# Minibinder design against an anti-sigma factor antagonist from an Acidobacteriota bacterium

Target: MRIKQRTSGPVVILDLDGRMTRNDGFGTVKAAVAPLLKQGHSQLLLNMANVTYMDSTGIGELVSVFITTRNNHGKLKLVNLTDRMRELFEVAKLVHVFEVFDDEADALQSF

Starting binder: SFFDFSILEIQFLTVYTLLYIEKGGEVKEEEFLEELRRRGASEEEVERGRRFFRENEEEIKKWFQ

Structure prediction before any mutation:
């Protein structure tokens, strides 16, 4: 897992690239988000366009990061789920947990 | 550990998370099981949910700190 950071106004965008699994960068997303929350960033957008696979470890990390952001009075949103990840999210009922967008501009305007 | 969760166990994690959000904090075992029943879980699924809760609650609480 590799992460590139961008900004758009008050929103910090994290471009996730790779797999979210036990053996591939577990803790990487949380390590990127934790200092942003400490610095007072409260509007976080995860770009999932290049997230090709998640196992249960990756799902757990994503849920953990979402809850931690919420507990720090921030908002975390997702954009650009692949068809495969959207199917996983629907089967796992995760669409009831996360706000998911198909377009970055729409996600940015929703904050 | 949640590293080897089945789809059903991921759905249990989802239910736990939604209850955590609704309550603004800690989820008790009886509340979790009652929510599973409300969602139409079979007796077998409720018992699997009980095991999931007992085996994983402490680790999940650490995530949510």
């Amino acid at each position: 897992m590799r992460i590139k950071q961008r900004t758009s106004g008050p929103v910090v965008i994290l471009d996730l690239d790779g797999r979210m699994t036990r053996n591939d960068g577990f803790g990487t997303v949380k390590a990127a988000v934790a200092p942003l929350l400490k610095q007072g960033h409260s509007q976080l957008l995860l770009n999932m366009a290049n997230v090709t696979y998640m196992d249960s470890t990756g799902i757990g990390e994503l849920v953990s990061v979402f809850i931690t952001t919420r507990n720090n009075h921030g908002k975390l949103k997702l954009v650009n789920l692949t068809d495969r990840m959207r199917e996983l999210f629907e089967v796992a009922k995760l669409v009831h947990v996360f706000e998911v967008f198909d377009d970055e501009a729409d996600a940015l305007q929703s904050f | 550990s949640f590293f080897d969760f089945s789809i059903l166990e991921i759905q249990f994690l989802t239910v736990y998370t939604l209850l955590y959000i609704e309550k603004g904090g800690e989820v008790k075992e009886e509340e979790f099981l009652e929510e599973l029943r409300r969602r139409g879980a079979s007796e077998e699924e409720v018992e699997r949910g009980r095991r999931f809760f007992r085996e994983n609650e402490e680790e999940i609480k650490k995530w949510f700190q």

All structures and binding effects here are a model's predictions, not measurements.

## 1. Q11F+L13Q+F64M

The predicted effect of Q11F+L13Q+F64M was strongly negative, and the mutant could not be placed reliably. In the starting binder, Q11 hydrogen-bonded to the backbone of target V91, which phenylalanine's side chain cannot do. L13 only grazed target I59, while F64 covered target V63 and I67. Any of these swaps could have contributed.

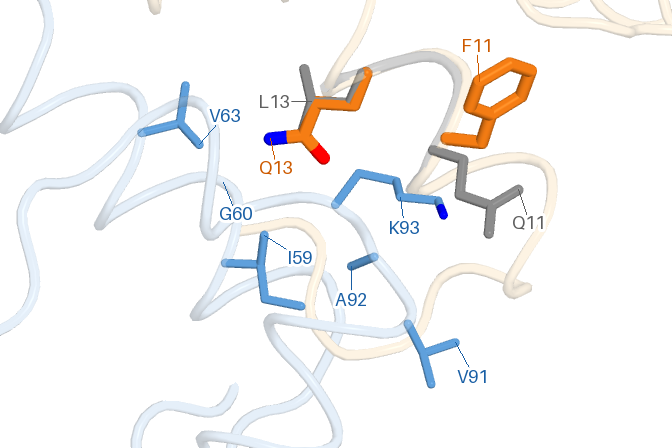
Q11F and L13Q overlaid on the earlier pose near target I59, V63, V91 and A92, with old side chains gray, new ones orange and target residues blue. In every panel, a dashed line is a polar contact in that particular model; the text follows the consensus of the predictions, so the two can differ.

## 2. F3H+I10E+I21T

With F3H+I10E+I21T, the modelled interaction became much weaker, leaving no trustworthy pose. Binder F3 had bonded to target S56 through its backbone. I10 had lain against target S56 and I59, and I21 against target F66, I67 and R70, so a charge and a small polar group probably suited those largely greasy sites poorly.

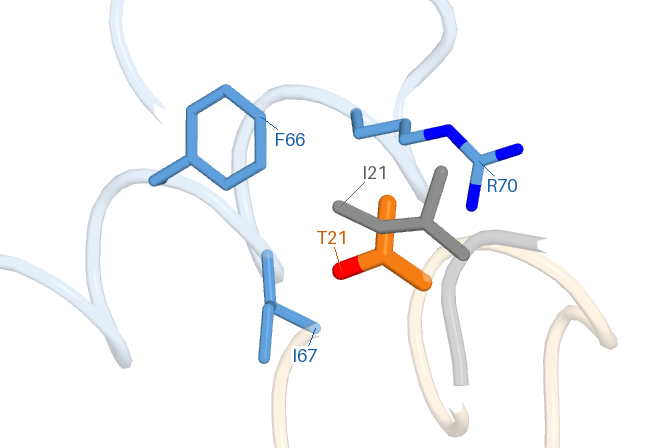
I21T beside target F66, I67 and R70.

## 3. L18Q

L18Q alone had a negative predicted effect, and the binder's placement became uncertain. The leucine, on the first helix, had rested on target H96 and V97. Glutamine is similar in size but polar, suggesting that this patch prefers hydrocarbon.

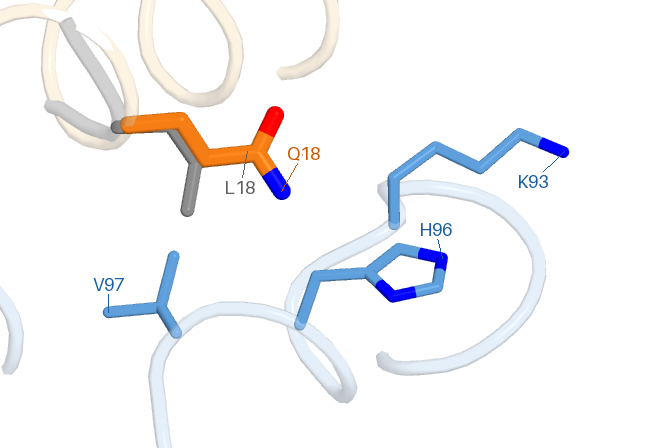
L18Q overlaid on the earlier pose near target K93, H96 and V97.

## 4. F2Y+I7P+L18F

The modelled interaction weakened with F2Y+I7P+L18F, and no clear pose emerged. Binder F2 had covered target T57 and G60, and I7 had touched target V91. Proline may have disturbed the first helix, or a ring at 18 may have crowded target H96 and V97.

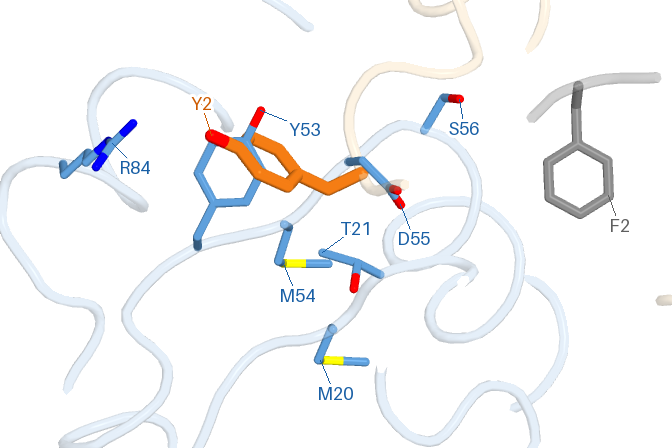
F2Y overlaid on the earlier pose near target Y53, M54, D55 and S56.

## 5. F3W+Q11S+F64Y

For F3W+Q11S+F64Y, the predicted effect was negative, with no dependable pose. Serine is probably too short to reach the target V91 backbone as binder Q11 did. The other swaps enlarged a loop residue near target S56 and added a hydroxyl near target V63 and I67, so the cause remained open.

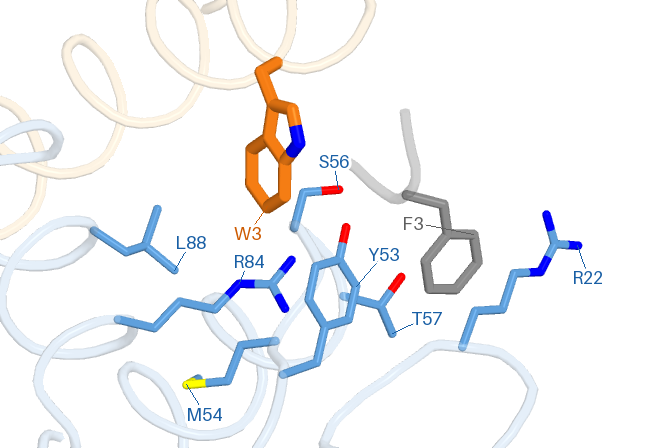
F3W overlaid on the earlier pose near target R22, S56 and T57.

## 6. F2L

F2L left the modelled interaction essentially unchanged and was not kept. The smaller side chain held on to target T57 but lost G60, while binder Y20 gained a hydrogen bond to target N71. The ring at position 2 appeared dispensable.

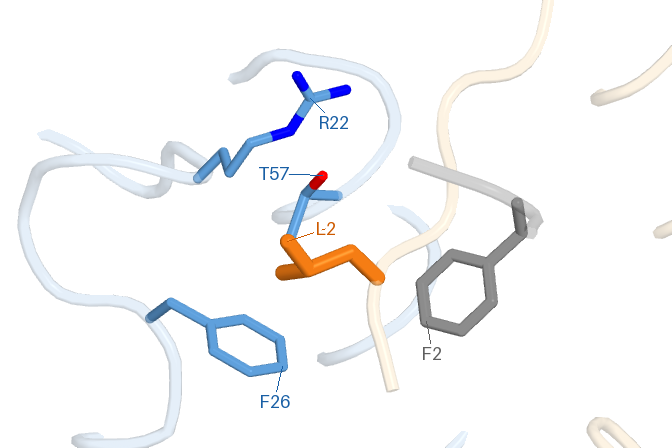
F2L near target R22, F26 and T57, with the old binder overlaid on the new pose.

## 7. Y20W+I21F+F64Y

Y20W+I21F+F64Y made the modelled interaction weaker and the pose unreliable. All three original side chains had converged on target I67, from the binder's first and third helices. Enlarging them together may have overfilled that space.

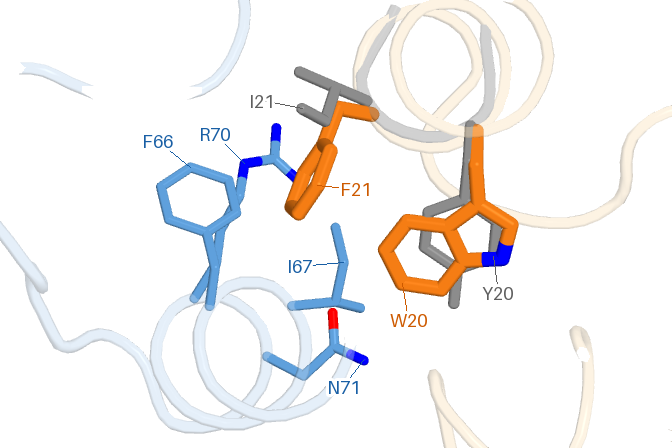
Y20W and I21F overlaid on the earlier pose near target F66, I67, R70 and N71.

## 8. I7R

The predicted effect of I7R was negative, and the binder had no well-defined position. Isoleucine had sat against target V91, a nonpolar partner that offers nothing to compensate a charge, which probably explains the loss.

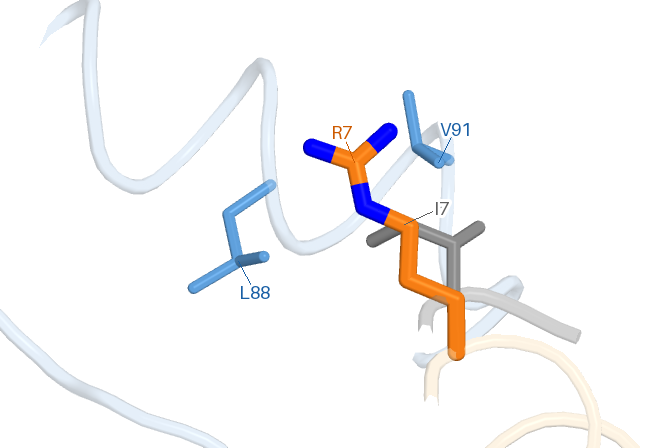
I7R beside target L88 and V91.

## 9. I21M+W63L

With I21M+W63L, the modelled interaction became much stronger, and this mutant became the current lead. Binder M21 preserved the contacts with target F66, I67 and R70. L63 still lay on target G60 and S64, and its backbone now bonded to target K30 as well as S64. Binder Y20 also hydrogen-bonded to target N71, and the Q65 backbone to target T68.

Flexible methionine and a smaller residue at 63 may have let both helices settle better, although neither swap was tested alone.

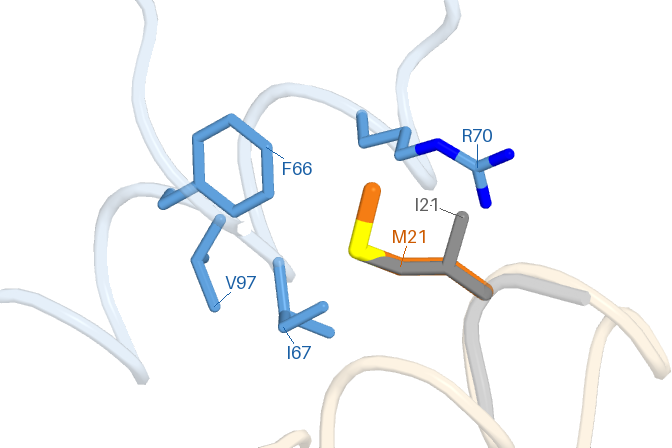
I21M beside target F66, I67, R70 and V97.

## 10. I10L+Q11V+Y20L

I10L+Q11V+Y20L had a strongly negative predicted effect and gave no credible pose. Valine and leucine could not supply the side-chain hydrogen bonds from binder Q11 to the target V91 backbone and from Y20 to target N71. The swap at 10 also reshaped a side chain fitted against target S56, I59 and A92.

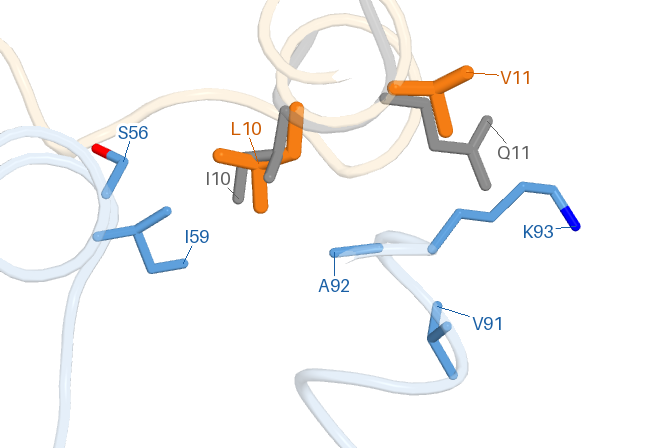
I10L and Q11V overlaid on the earlier pose near target S56, I59, V91 and A92.

## 11. F2L+F5W+K62E

The modelled interaction grew stronger with F2L+F5W+K62E, which became the current lead. Binder F2 had by then only brushed target R22 and T57, whereas L2 nestled against target S56, T57 and G60 and bonded to S56 through its backbone. W5 kept its backbone bond to target S56 but packed less there, and position 62 made no lasting contact before or after.

Binder F64 regained a backbone bond to target N71, while I10 lost touch with target A92. A better-seated N-terminal loop is a plausible explanation, but F2L alone had been neutral in the starting binder.

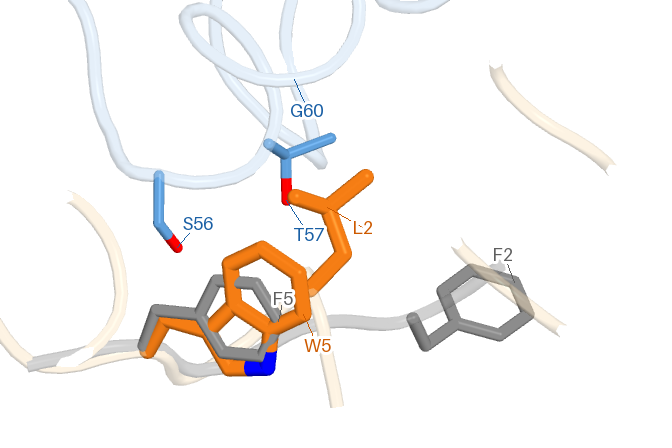
F2L and F5W near target S56, T57 and G60, with the old binder overlaid on the new pose.

## 12. F3D+W5Y

For F3D+W5Y, the predicted effect was sharply negative, and the pose became uncertain. Binder F3 had leaned on target R22 and T57. Aspartate could in principle pair with that arginine, but it removed the ring's broad surface. Tyrosine at 5 may also have unsettled the loop's backbone bond to target S56.

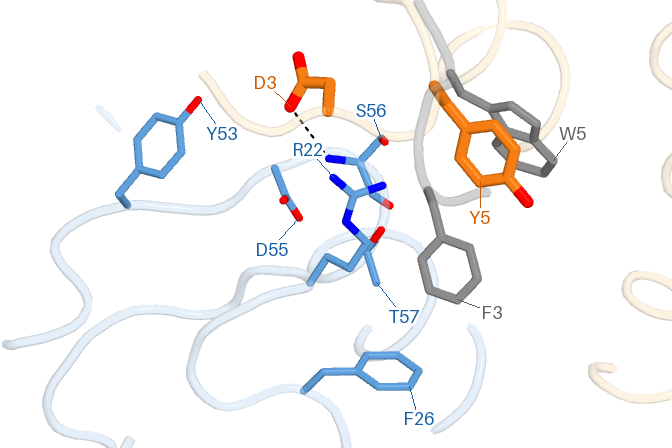
F3D and W5Y near target R22, D55, S56 and T57.

## 13. I10E+L63T

I10E+L63T greatly weakened the modelled interaction, with no convincing placement. As in mutant 2, glutamate replaced an isoleucine next to target I59, where burying a charge would be costly. Threonine at 63, which had faced target S64 as leucine, also favors a helix less, so the blame could be shared.

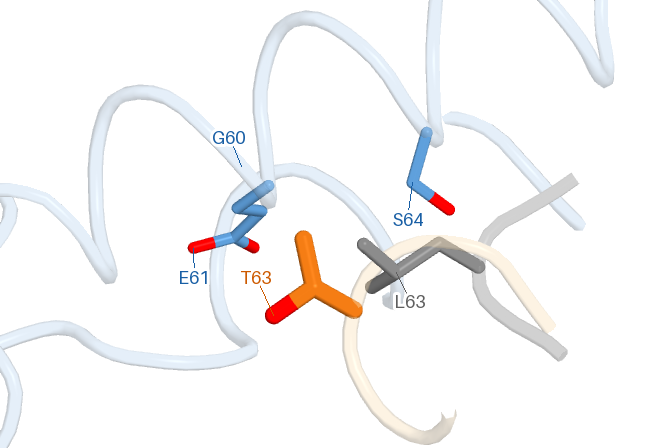
L63T beside target G60, E61 and S64.

## 14. L13F

The predicted effect of L13F was positive, making it the current lead. Leucine had scarcely reached target G60 and V63, whereas phenylalanine lay against both and against target I59. Glycine leaves room on a helix surface, and the ring probably filled it. Binder I10 and M21 also recovered contacts with target A92 and I67, respectively.

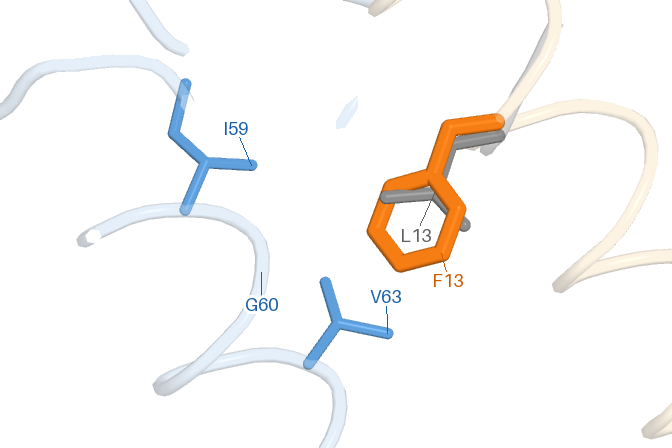
L13F beside target I59, G60 and V63.

## 15. L2N+F3W+M21Q

With L2N+F3W+M21Q, the modelled interaction became far weaker. Binder N2 left target S56, T57 and G60 for R22, while W3 moved in to touch G60 and make backbone bonds to S56 and T57. Q21 kept target F66 and R70 but lost I67, and binder L63 lost its bond to target K30. The new hydrogen bonds apparently did not make up for these losses.

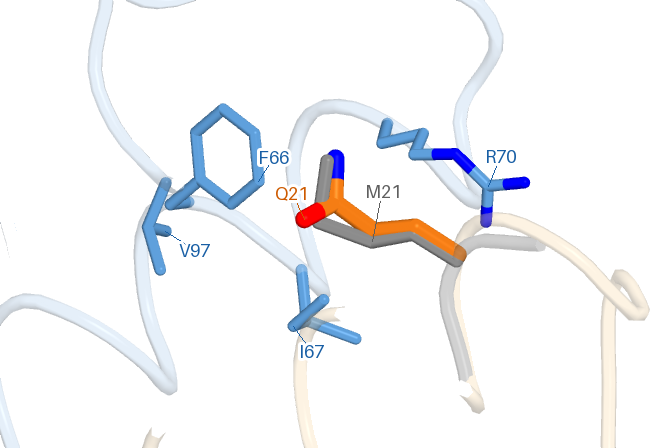
M21Q beside target F66, I67, R70 and V97.

## 16. F13W+Y20F+F64D

F13W+Y20F+F64D had a large negative predicted effect. Binder W13 retained the ring's contacts and added a hydrogen bond to the target S56 backbone. However, F20 lacked the hydroxyl that had bonded to target N71, and D64 made no stable contact where phenylalanine had covered target V63 and I67.

The binder shifted, gaining contacts from E9, I10 and T17 to target S56, L88 and F66, respectively, while L2 and F3 lost parts of their grip. Losing the hydrophobic anchor at 64 was a likely contributor.

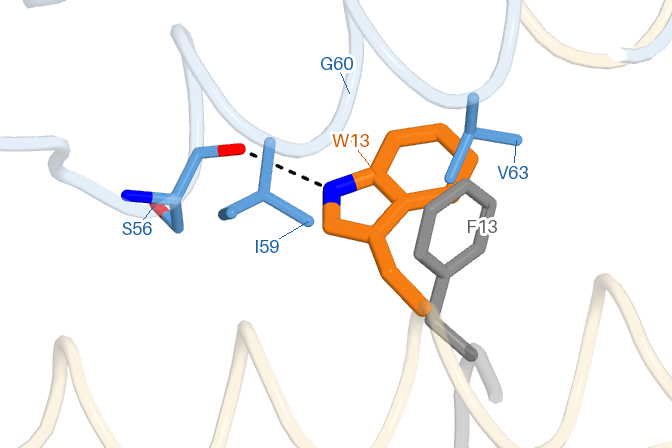
F13W beside target S56, I59, G60 and V63.

## 17. L2V+L18M+L63F

The modelled interaction was much weaker for L2V+L18M+L63F. The shorter binder V2 kept the backbone bond to target S56 but no longer packed there or on T57 and G60. M18 touched target H96 but lost V97. F63 reproduced leucine's contacts, so these offered no evidence against that swap, and the lost packing at 2 and 18 seemed the likelier cause.

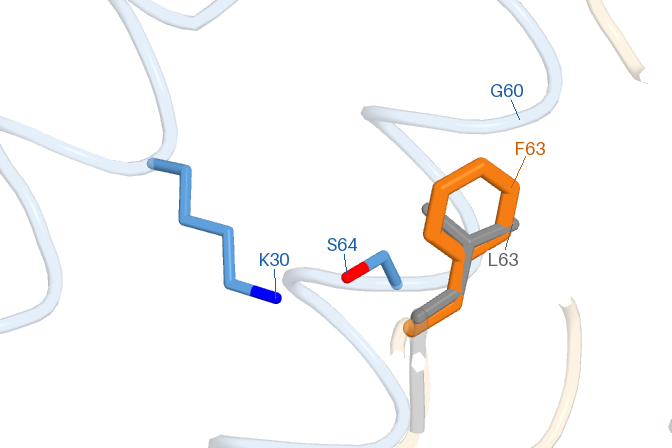
L63F beside target K30, G60 and S64.

## 18. I7L

I7L had an essentially neutral predicted effect and was not kept. Leucine met target V91 just as isoleucine had. Together with I7R, this suggested that hydrophobic character mattered more here than exact branching.

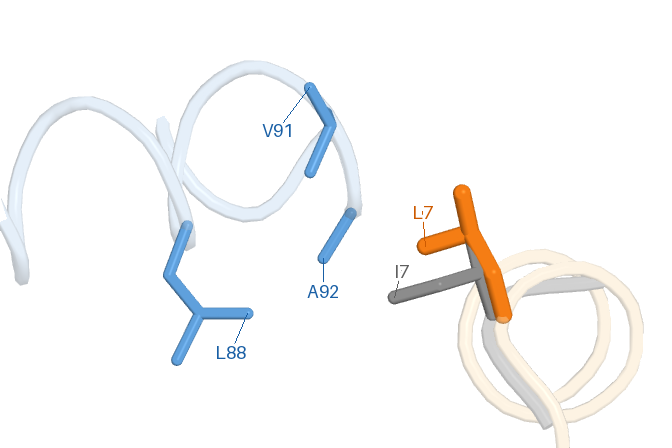
I7L beside target L88, V91 and A92.

## What this target wants

The best design was mutant 14, carrying F2L+F5W+L13F+I21M+K62E+W63L. Its modelled interaction was much stronger than the starting binder's, with a confidently predicted interface.

Final binder: SLFDWSILEIQFFTVYTLLYMEKGGEVKEEEFLEELRRRGASEEEVERGRRFFRENEEEIKELFQ

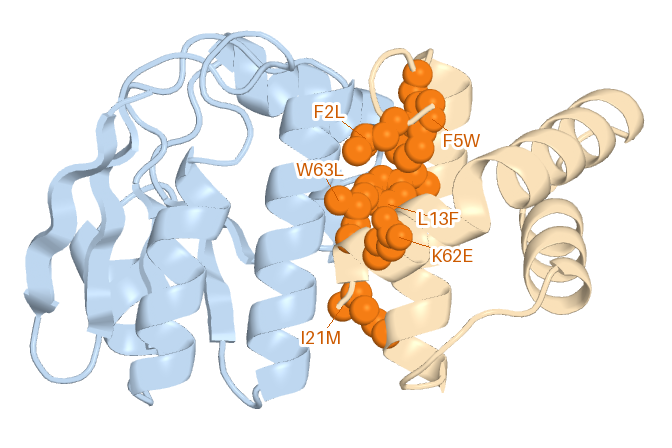
The final complex, with the target pale blue, the binder pale orange and side chains that differ from the start shown as orange spheres.

The predictions favored hydrophobic coverage of the target helix running from S56 to N71. Binder I10 and F13 covered its I59 end, while T17, Y20, M21 and F64 surrounded target I67. The clearest single gain came from phenylalanine at 13, over target G60. On the neighboring patch, the models preferred isoleucine or leucine at binder 7 against target V91, and leucine at 18 against target H96 and V97.

Polar side chains fitted where they had partners: binder Q11 and T14 at the target V91 and A92 backbones, and Y20 at target N71. Backbone bonds held both ends, from binder L2 and W5 to target S56, and from L63, F64 and Q65 to target K30, S64, N71 and T68. Leucine at 2 and 63, phenylalanine at 3, tryptophan at 5 and methionine at 21 belonged to the favored combination, though their individual benefits were not established.

The predictions argued against arginine at binder 7 and glutamine at 18. Less directly, since those swaps came in groups, they discouraged acids at 3, 10 and 64, polar residues at 21, shortening L2, removing the hydrogen-bonding groups at 11 and 20, and enlarging several residues around target I67 at once.